# Nanobody mutations against ribonuclease VapC

The target is ribonuclease VapC from Alphaproteobacteria.

Target sequence: MIVVDTSALVAILQHEPSAPACQKILEHESRVLISAGTFVEAMIVSRRRGFASTMEQFLHASISEIVPVTAERALLVAEANAMWGKSIHPAGLNFGDCFAYATAKEFGCPLLYIGNDFSRTDVVSAIARV

Starting nanobody binder, numbered sequentially rather than by an antibody scheme: QVQLVESGGGLVQPGGSLRLSCAASGFTSGFASMGWYRQAPGKQRELVARFYVKNIKVYADSVKGRFTISGDNAKNTVYLQMNSLKPEDTAVYYCNAESADDDPDEPTPDYWGQGTQVTVSS

All structures and binding outcomes described here are computational predictions, and none comes from an experiment.

## Ile56Asp

Ile56Asp comes out far behind the starting design in the prediction. Ile56, in the binder's CDR2, rests against target Phe58, Ala61 and Ser62, a largely nonpolar patch on a helix. With aspartate there, the complex can no longer be modelled reliably. A carboxylate is costly to strip of water, and this patch probably offers too little in return. The starting design remains the current lead.

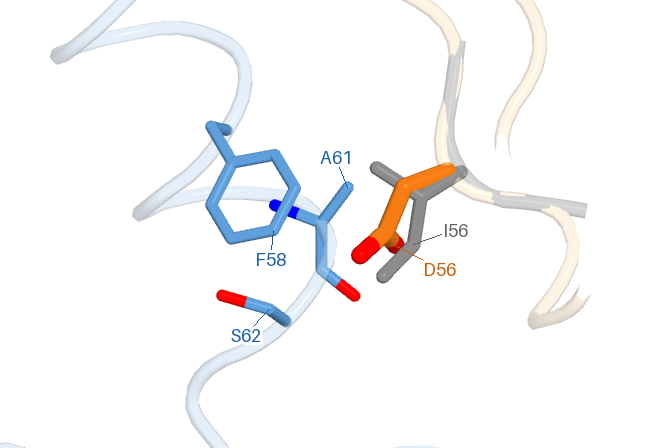
Ile56Asp laid onto the earlier design's pose near target Phe58, Ala61 and Ser62, with the old side chain gray, the new one orange and target residues blue. Dashes in these pictures mark polar contacts in a single prediction; only those that persist from model to model count as bonds in the text.

## Tyr52Thr

Predicted affinity is much lower with Tyr52Thr. In CDR2 of the current lead, Tyr52 lies against target Ile12, Leu13, His15, Gln23 and Phe58, bridging parts of the target that are distant in sequence. The variant has no dependable binding geometry. Threonine is probably too short to cover the mostly hydrophobic surface that the ring spans, and tyrosine is kept.

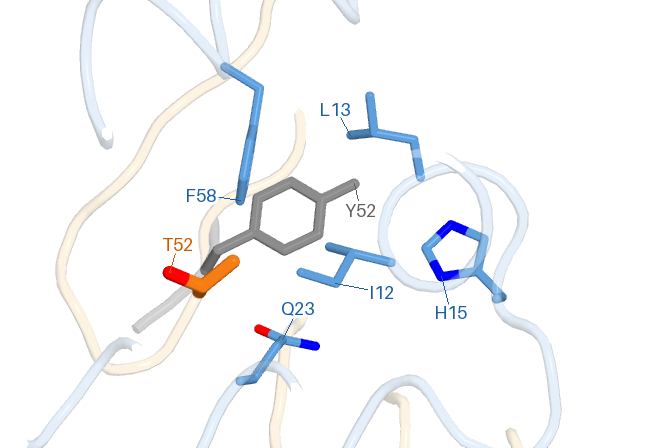
Tyr52Thr superimposed on the earlier design's pose, with target Ile12, Leu13, His15, Gln23 and Phe58.

## Ala100Ile/Glu106Asp

The CDR3 double mutation Ala100Ile/Glu106Asp is predicted to be beneficial. Binder residue 100 only grazes target Pro20, whether it is alanine or isoleucine, and neither acidic residue at 106 makes a lasting contact with the target. Isoleucine adds nonpolar bulk and aspartate shortens a side chain without changing its charge, but the contacts do not explain the gain. Neither mutation can be credited separately, and both are carried forward in the new lead.

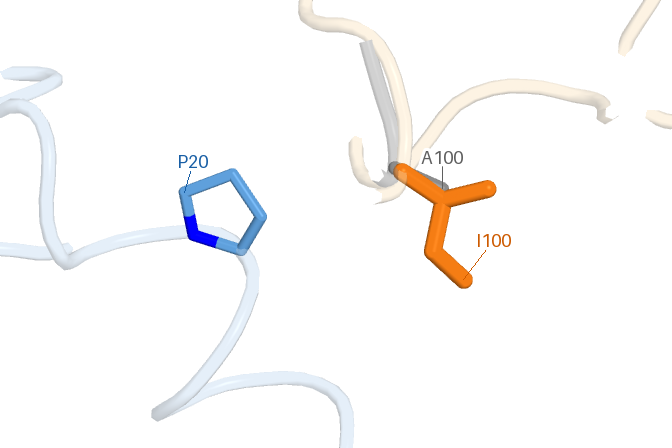
Ala100Ile beside target Pro20.

## Asp110Leu

Asp110Leu comes out ahead of the current lead in the prediction. Asp110, late in the binder's CDR3, has no persistent partner on the target, whereas leucine settles against target His15 in an interface loop. Binder Glu98 also gains a hydrogen bond to that histidine. An imidazole ring can accept nonpolar packing on its face while hydrogen bonding at its edge, so the improvement plausibly reflects fuller use of His15. This variant becomes the current lead.

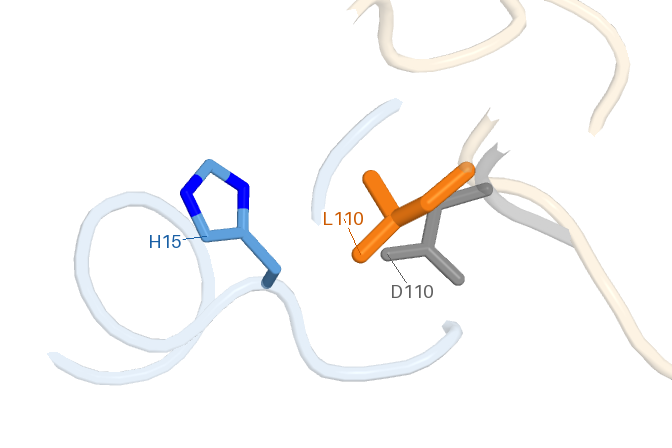
Asp110Leu beside target His15.

## Lys54Met

Lys54Met is predicted to be severely damaging. Lys54, in the binder's CDR2, hydrogen bonds to the backbone of target Leu26 and Glu29 and lies along Leu26 and Glu27, where a helix gives way to a loop. With methionine, the binder's placement becomes uncertain.

Methionine preserves a long, flexible side chain but lacks the charged amino group. Backbone carbonyls at the end of a helix are good acceptors for such a group, and the nearby glutamates should also favor a positive charge. The lysine tip therefore appears to matter, and Lys54 stays.

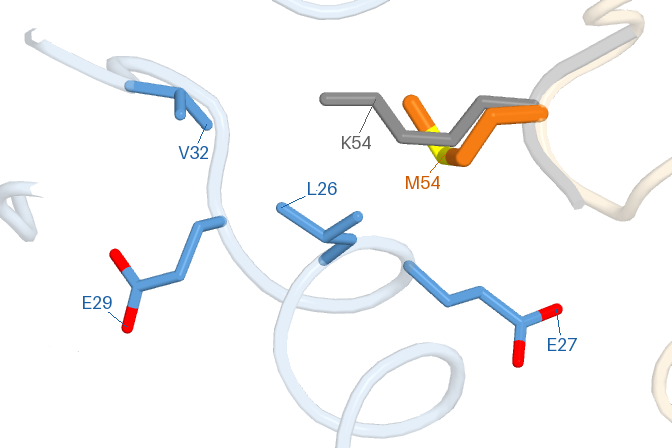
Lys54Met laid onto the earlier design's pose, with target Leu26, Glu27, Glu29 and Val32.

## Ala32Asn/Tyr52Leu

The prediction puts Ala32Asn/Tyr52Leu far behind the current lead. Before the change, Ala32 in CDR1 touches target Pro20 and Gln23, while Tyr52 contacts target Ile12, Leu13, Gln23 and Phe58. No reliable complex emerges afterward.

Asparagine brings a polar amide to a small packing site, and leucine lacks the reach and flat face of tyrosine. Given the result with Tyr52Thr, loss of the ring is a reasonable suspect, but this variant cannot separate the two effects. Neither mutation is retained.

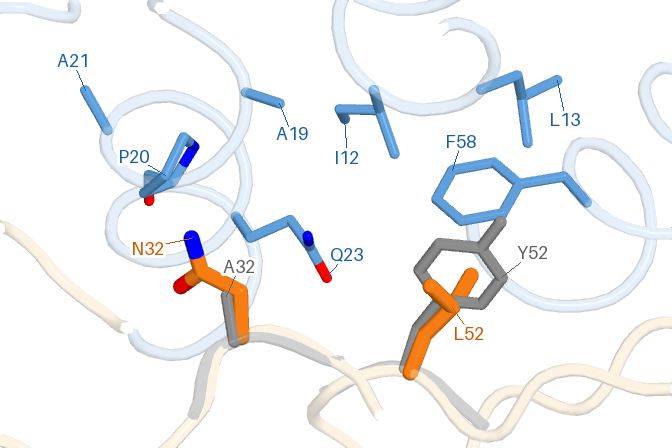
Ala32Asn/Tyr52Leu superimposed on the earlier design's pose, with target Ile12, Leu13, Ala19, Pro20, Ala21, Gln23 and Phe58.

## Ile100Leu

Ile100Leu is predicted to be neutral. In the current lead, binder Ile100 now leans on target Lys24, and leucine does the same. Lysine has a hydrocarbon stem that can pack against either isomer, so the exact branching seems unimportant here. With no clear gain, isoleucine is kept.

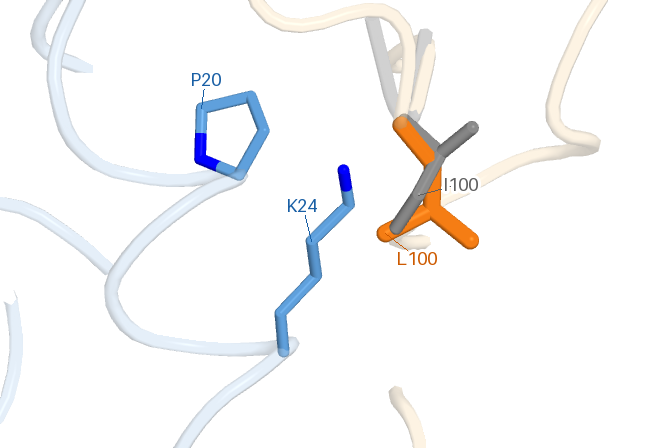
Ile100Leu near target Pro20 and Lys24.

## Ile56Val

Predicted affinity is essentially unchanged by Ile56Val. Valine maintains the packing against target Phe58, Ala61 and Ser62. Elsewhere, binder Ala32 gains a hydrogen bond from its backbone to target Gln23 and loses contact with target Pro20. Unlike aspartate, valine preserves the branched, nonpolar character of position 56, which seems to matter more than the extra carbon of isoleucine. The current lead keeps Ile56.

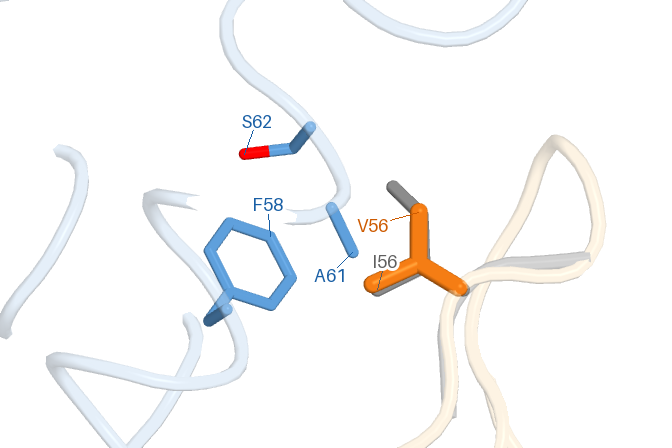
Ile56Val against target Phe58, Ala61 and Ser62.

## Ile100Glu

Ile100Glu is predicted to be strongly deleterious. Glutamate still lies against target Lys24, as isoleucine does, but it brings a negative charge close to target Glu27. Although the lysine might look like an inviting partner for an acid, no salt bridge appears in the model. Repulsion from Glu27 is a likely cause of the loss, consistent with uncharged isoleucine and leucine performing alike. The mutation is discarded.

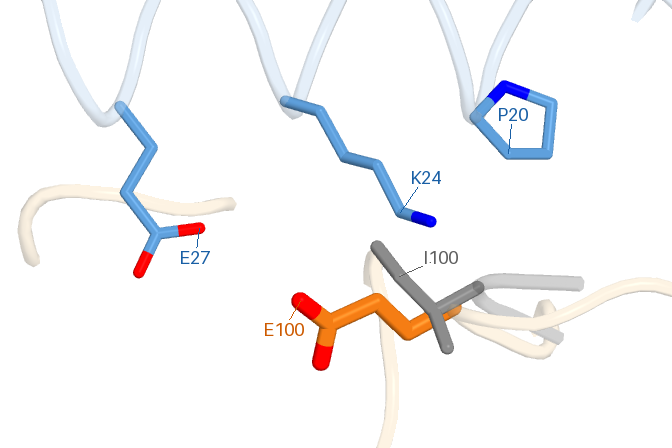
Ile100Glu with target Pro20, Lys24 and Glu27.

## Tyr59Arg

With Tyr59Arg, predicted affinity falls sharply. Binder residue 59, at the end of CDR2, hydrogen bonds to target Gln57 through its backbone, and arginine preserves that bond. Framework residue Lys64 of the binder loses its packing against Gln57, but this modest change does not readily explain so large a drop. The tyrosine ring may help support the binder's own local structure. Tyr59 remains in the current lead.

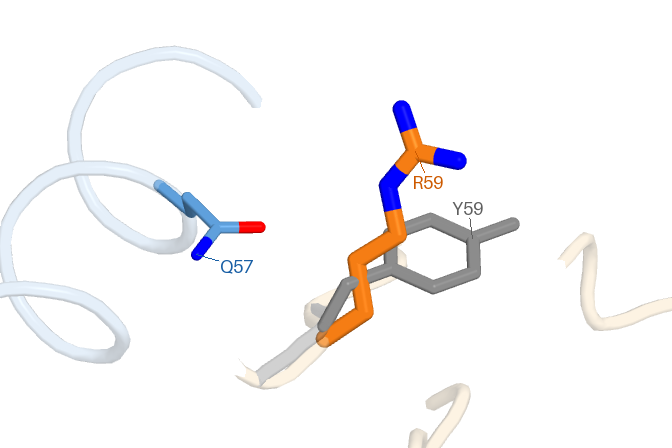
Tyr59Arg beside target Gln57.

## Tyr52Ile

Tyr52Ile comes out far behind in the prediction. It removes the ring that contacts target Ile12, Leu13, Gln23 and Phe58, and the binder no longer docks in a trustworthy orientation. Isoleucine is strongly hydrophobic, yet it suffers a large predicted loss just as threonine does. Hydrophobicity alone thus seems insufficient at position 52, where the size and shape of tyrosine probably count. The current lead is unchanged.

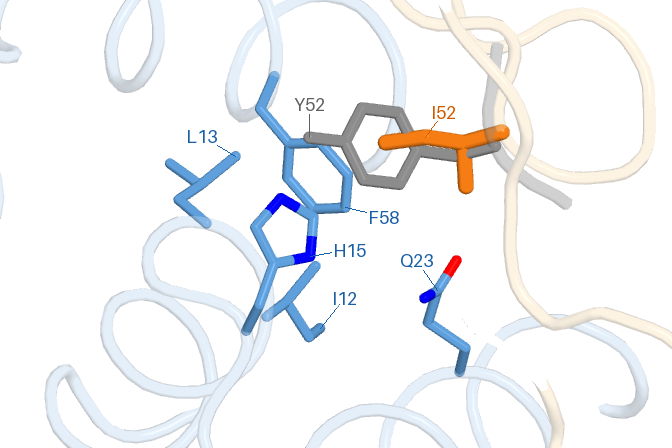
Tyr52Ile laid onto the earlier design's pose, with target Ile12, Leu13, His15, Gln23 and Phe58.

## Ala32Leu

Ala32Leu is predicted to be tolerated, with no clear advantage. Leucine keeps the contacts of alanine with target Pro20 and Gln23 and extends to target Lys24. The binder's CDR3 contacts shift in response: Glu98 no longer packs against Pro20, and Ile100 exchanges its packing on Lys24 for a hydrogen bond made through its backbone. The larger CDR1 side chain may simply take over surface that CDR3 already covers. Alanine is retained.

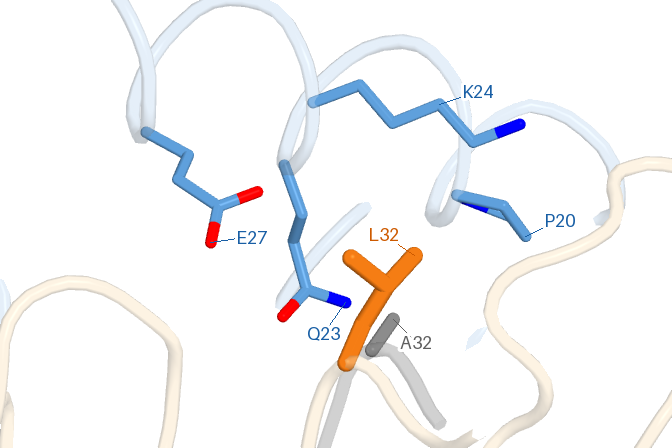
Ala32Leu with target Pro20, Gln23, Lys24 and Glu27.

## Ile56Thr

Ile56Thr is predicted to be highly damaging. Once the isoleucine on target Phe58, Ala61 and Ser62 is replaced, the model offers no credible arrangement of the complex. Valine provides a useful comparison, because threonine has nearly the same shape but carries a hydroxyl in place of a methyl. Since valine is tolerated while threonine and aspartate are not, polarity is the likely problem. Ile56 stays.

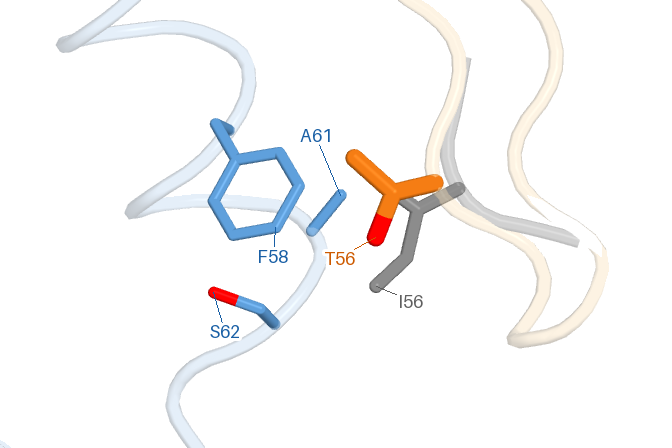
Ile56Thr superimposed on the earlier design's pose, with target Phe58, Ala61 and Ser62.

## Asp102Ala

Predicted affinity is higher with Asp102Ala. In the starting design, this CDR3 aspartate forms a salt bridge with target Lys24, but in the current lead it merely brushes target Ala21. Alanine instead sits against target Pro20. The gain may come from replacing a charge that has lost its partner with a methyl group suited to the nonpolar proline ring. The mutation is carried forward.

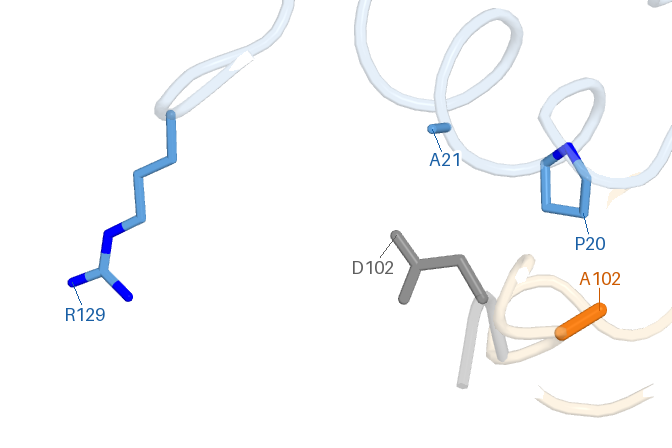
Asp102Ala with target Pro20, Ala21 and Arg129.

## Lys57Pro/Glu98Ala

Lys57Pro/Glu98Ala falls far behind the current lead in the prediction. Binder Lys57 in CDR2 makes only glancing contact with target Gln57, whereas Glu98 in CDR3 hydrogen bonds to target His15 and Gln23 and rests on Pro20. Neither replacement holds a stable contact with the target.

The surrounding interface also rearranges. Binder Tyr37 gains a hydrogen bond to target His15, and binder Tyr52 and Val53 pick up packing on target Thr54 and Leu26, respectively. However, binder Lys54 loses its hydrogen bond to the target Leu26 backbone, and binder Ile56 leaves target Phe58. Removing the glutamate's hydrogen bonds could account for the loss, as could distortion of CDR2 by proline, and the variant does not distinguish between them. Both mutations are dropped.

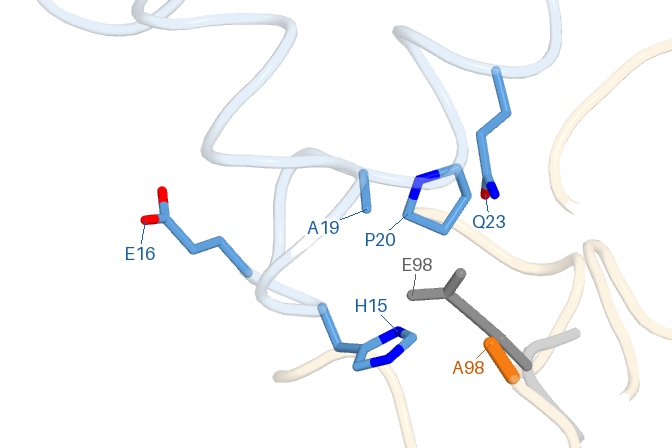
Glu98Ala with target His15, Glu16, Ala19, Pro20 and Gln23.

## Final design

The best design carries Ala100Ile/Asp102Ala/Glu106Asp/Asp110Leu, all in CDR3. It comes out far ahead of the starting design in the prediction, and its interface is modelled with confidence.

Final binder sequence: QVQLVESGGGLVQPGGSLRLSCAASGFTSGFASMGWYRQAPGKQRELVARFYVKNIKVYADSVKGRFTISGDNAKNTVYLQMNSLKPEDTAVYYCNAESIDADPDDPTPLYWGQGTQVTVSS

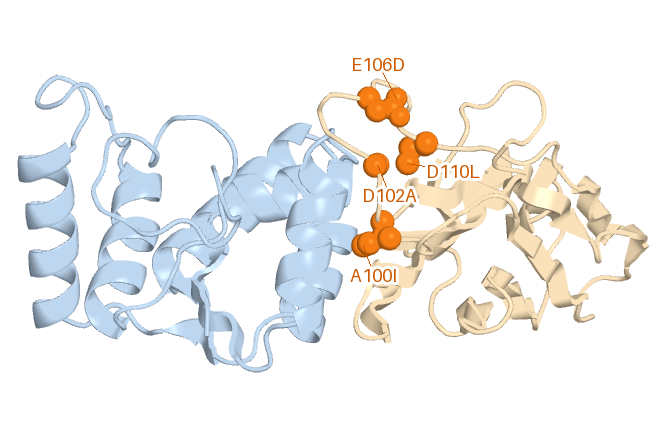
The whole final complex, with the target pale blue, the binder pale orange and side chains that differ from the start shown as orange spheres.

## What the predictions favor against VapC

The predictions favor conserving the binder's CDR2. Position 52 is best left as tyrosine, covering target Ile12, Leu13 and Phe58. Position 54 favors lysine, which can donate hydrogen bonds to the backbone of target Leu26 and Glu29. Position 56 calls for a nonpolar side chain, isoleucine or valine, on target Phe58, Ala61 and Ser62. Tyrosine is preferred to arginine at 59, although its contact is through the backbone. Binder Arg50, Val53, Val58 and Asp61 also contribute contacts, but their preferences are untested.

In CDR3, the predictions favor nonpolar residues in place of aspartates that lack a target partner: leucine at 110 against target His15 and alanine at 102 against target Pro20. Position 100 accepts isoleucine or leucine along target Lys24. Glu98 is worth keeping for its hydrogen bonds to target His15 and Gln23, although its contribution is not isolated. In CDR1, position 32 takes alanine or leucine about equally well.

The main changes to avoid, on these predictions, are a smaller nonaromatic residue at 52, loss of the amino group at 54, a polar side chain at 56, and a negative charge at 100 next to target Glu27.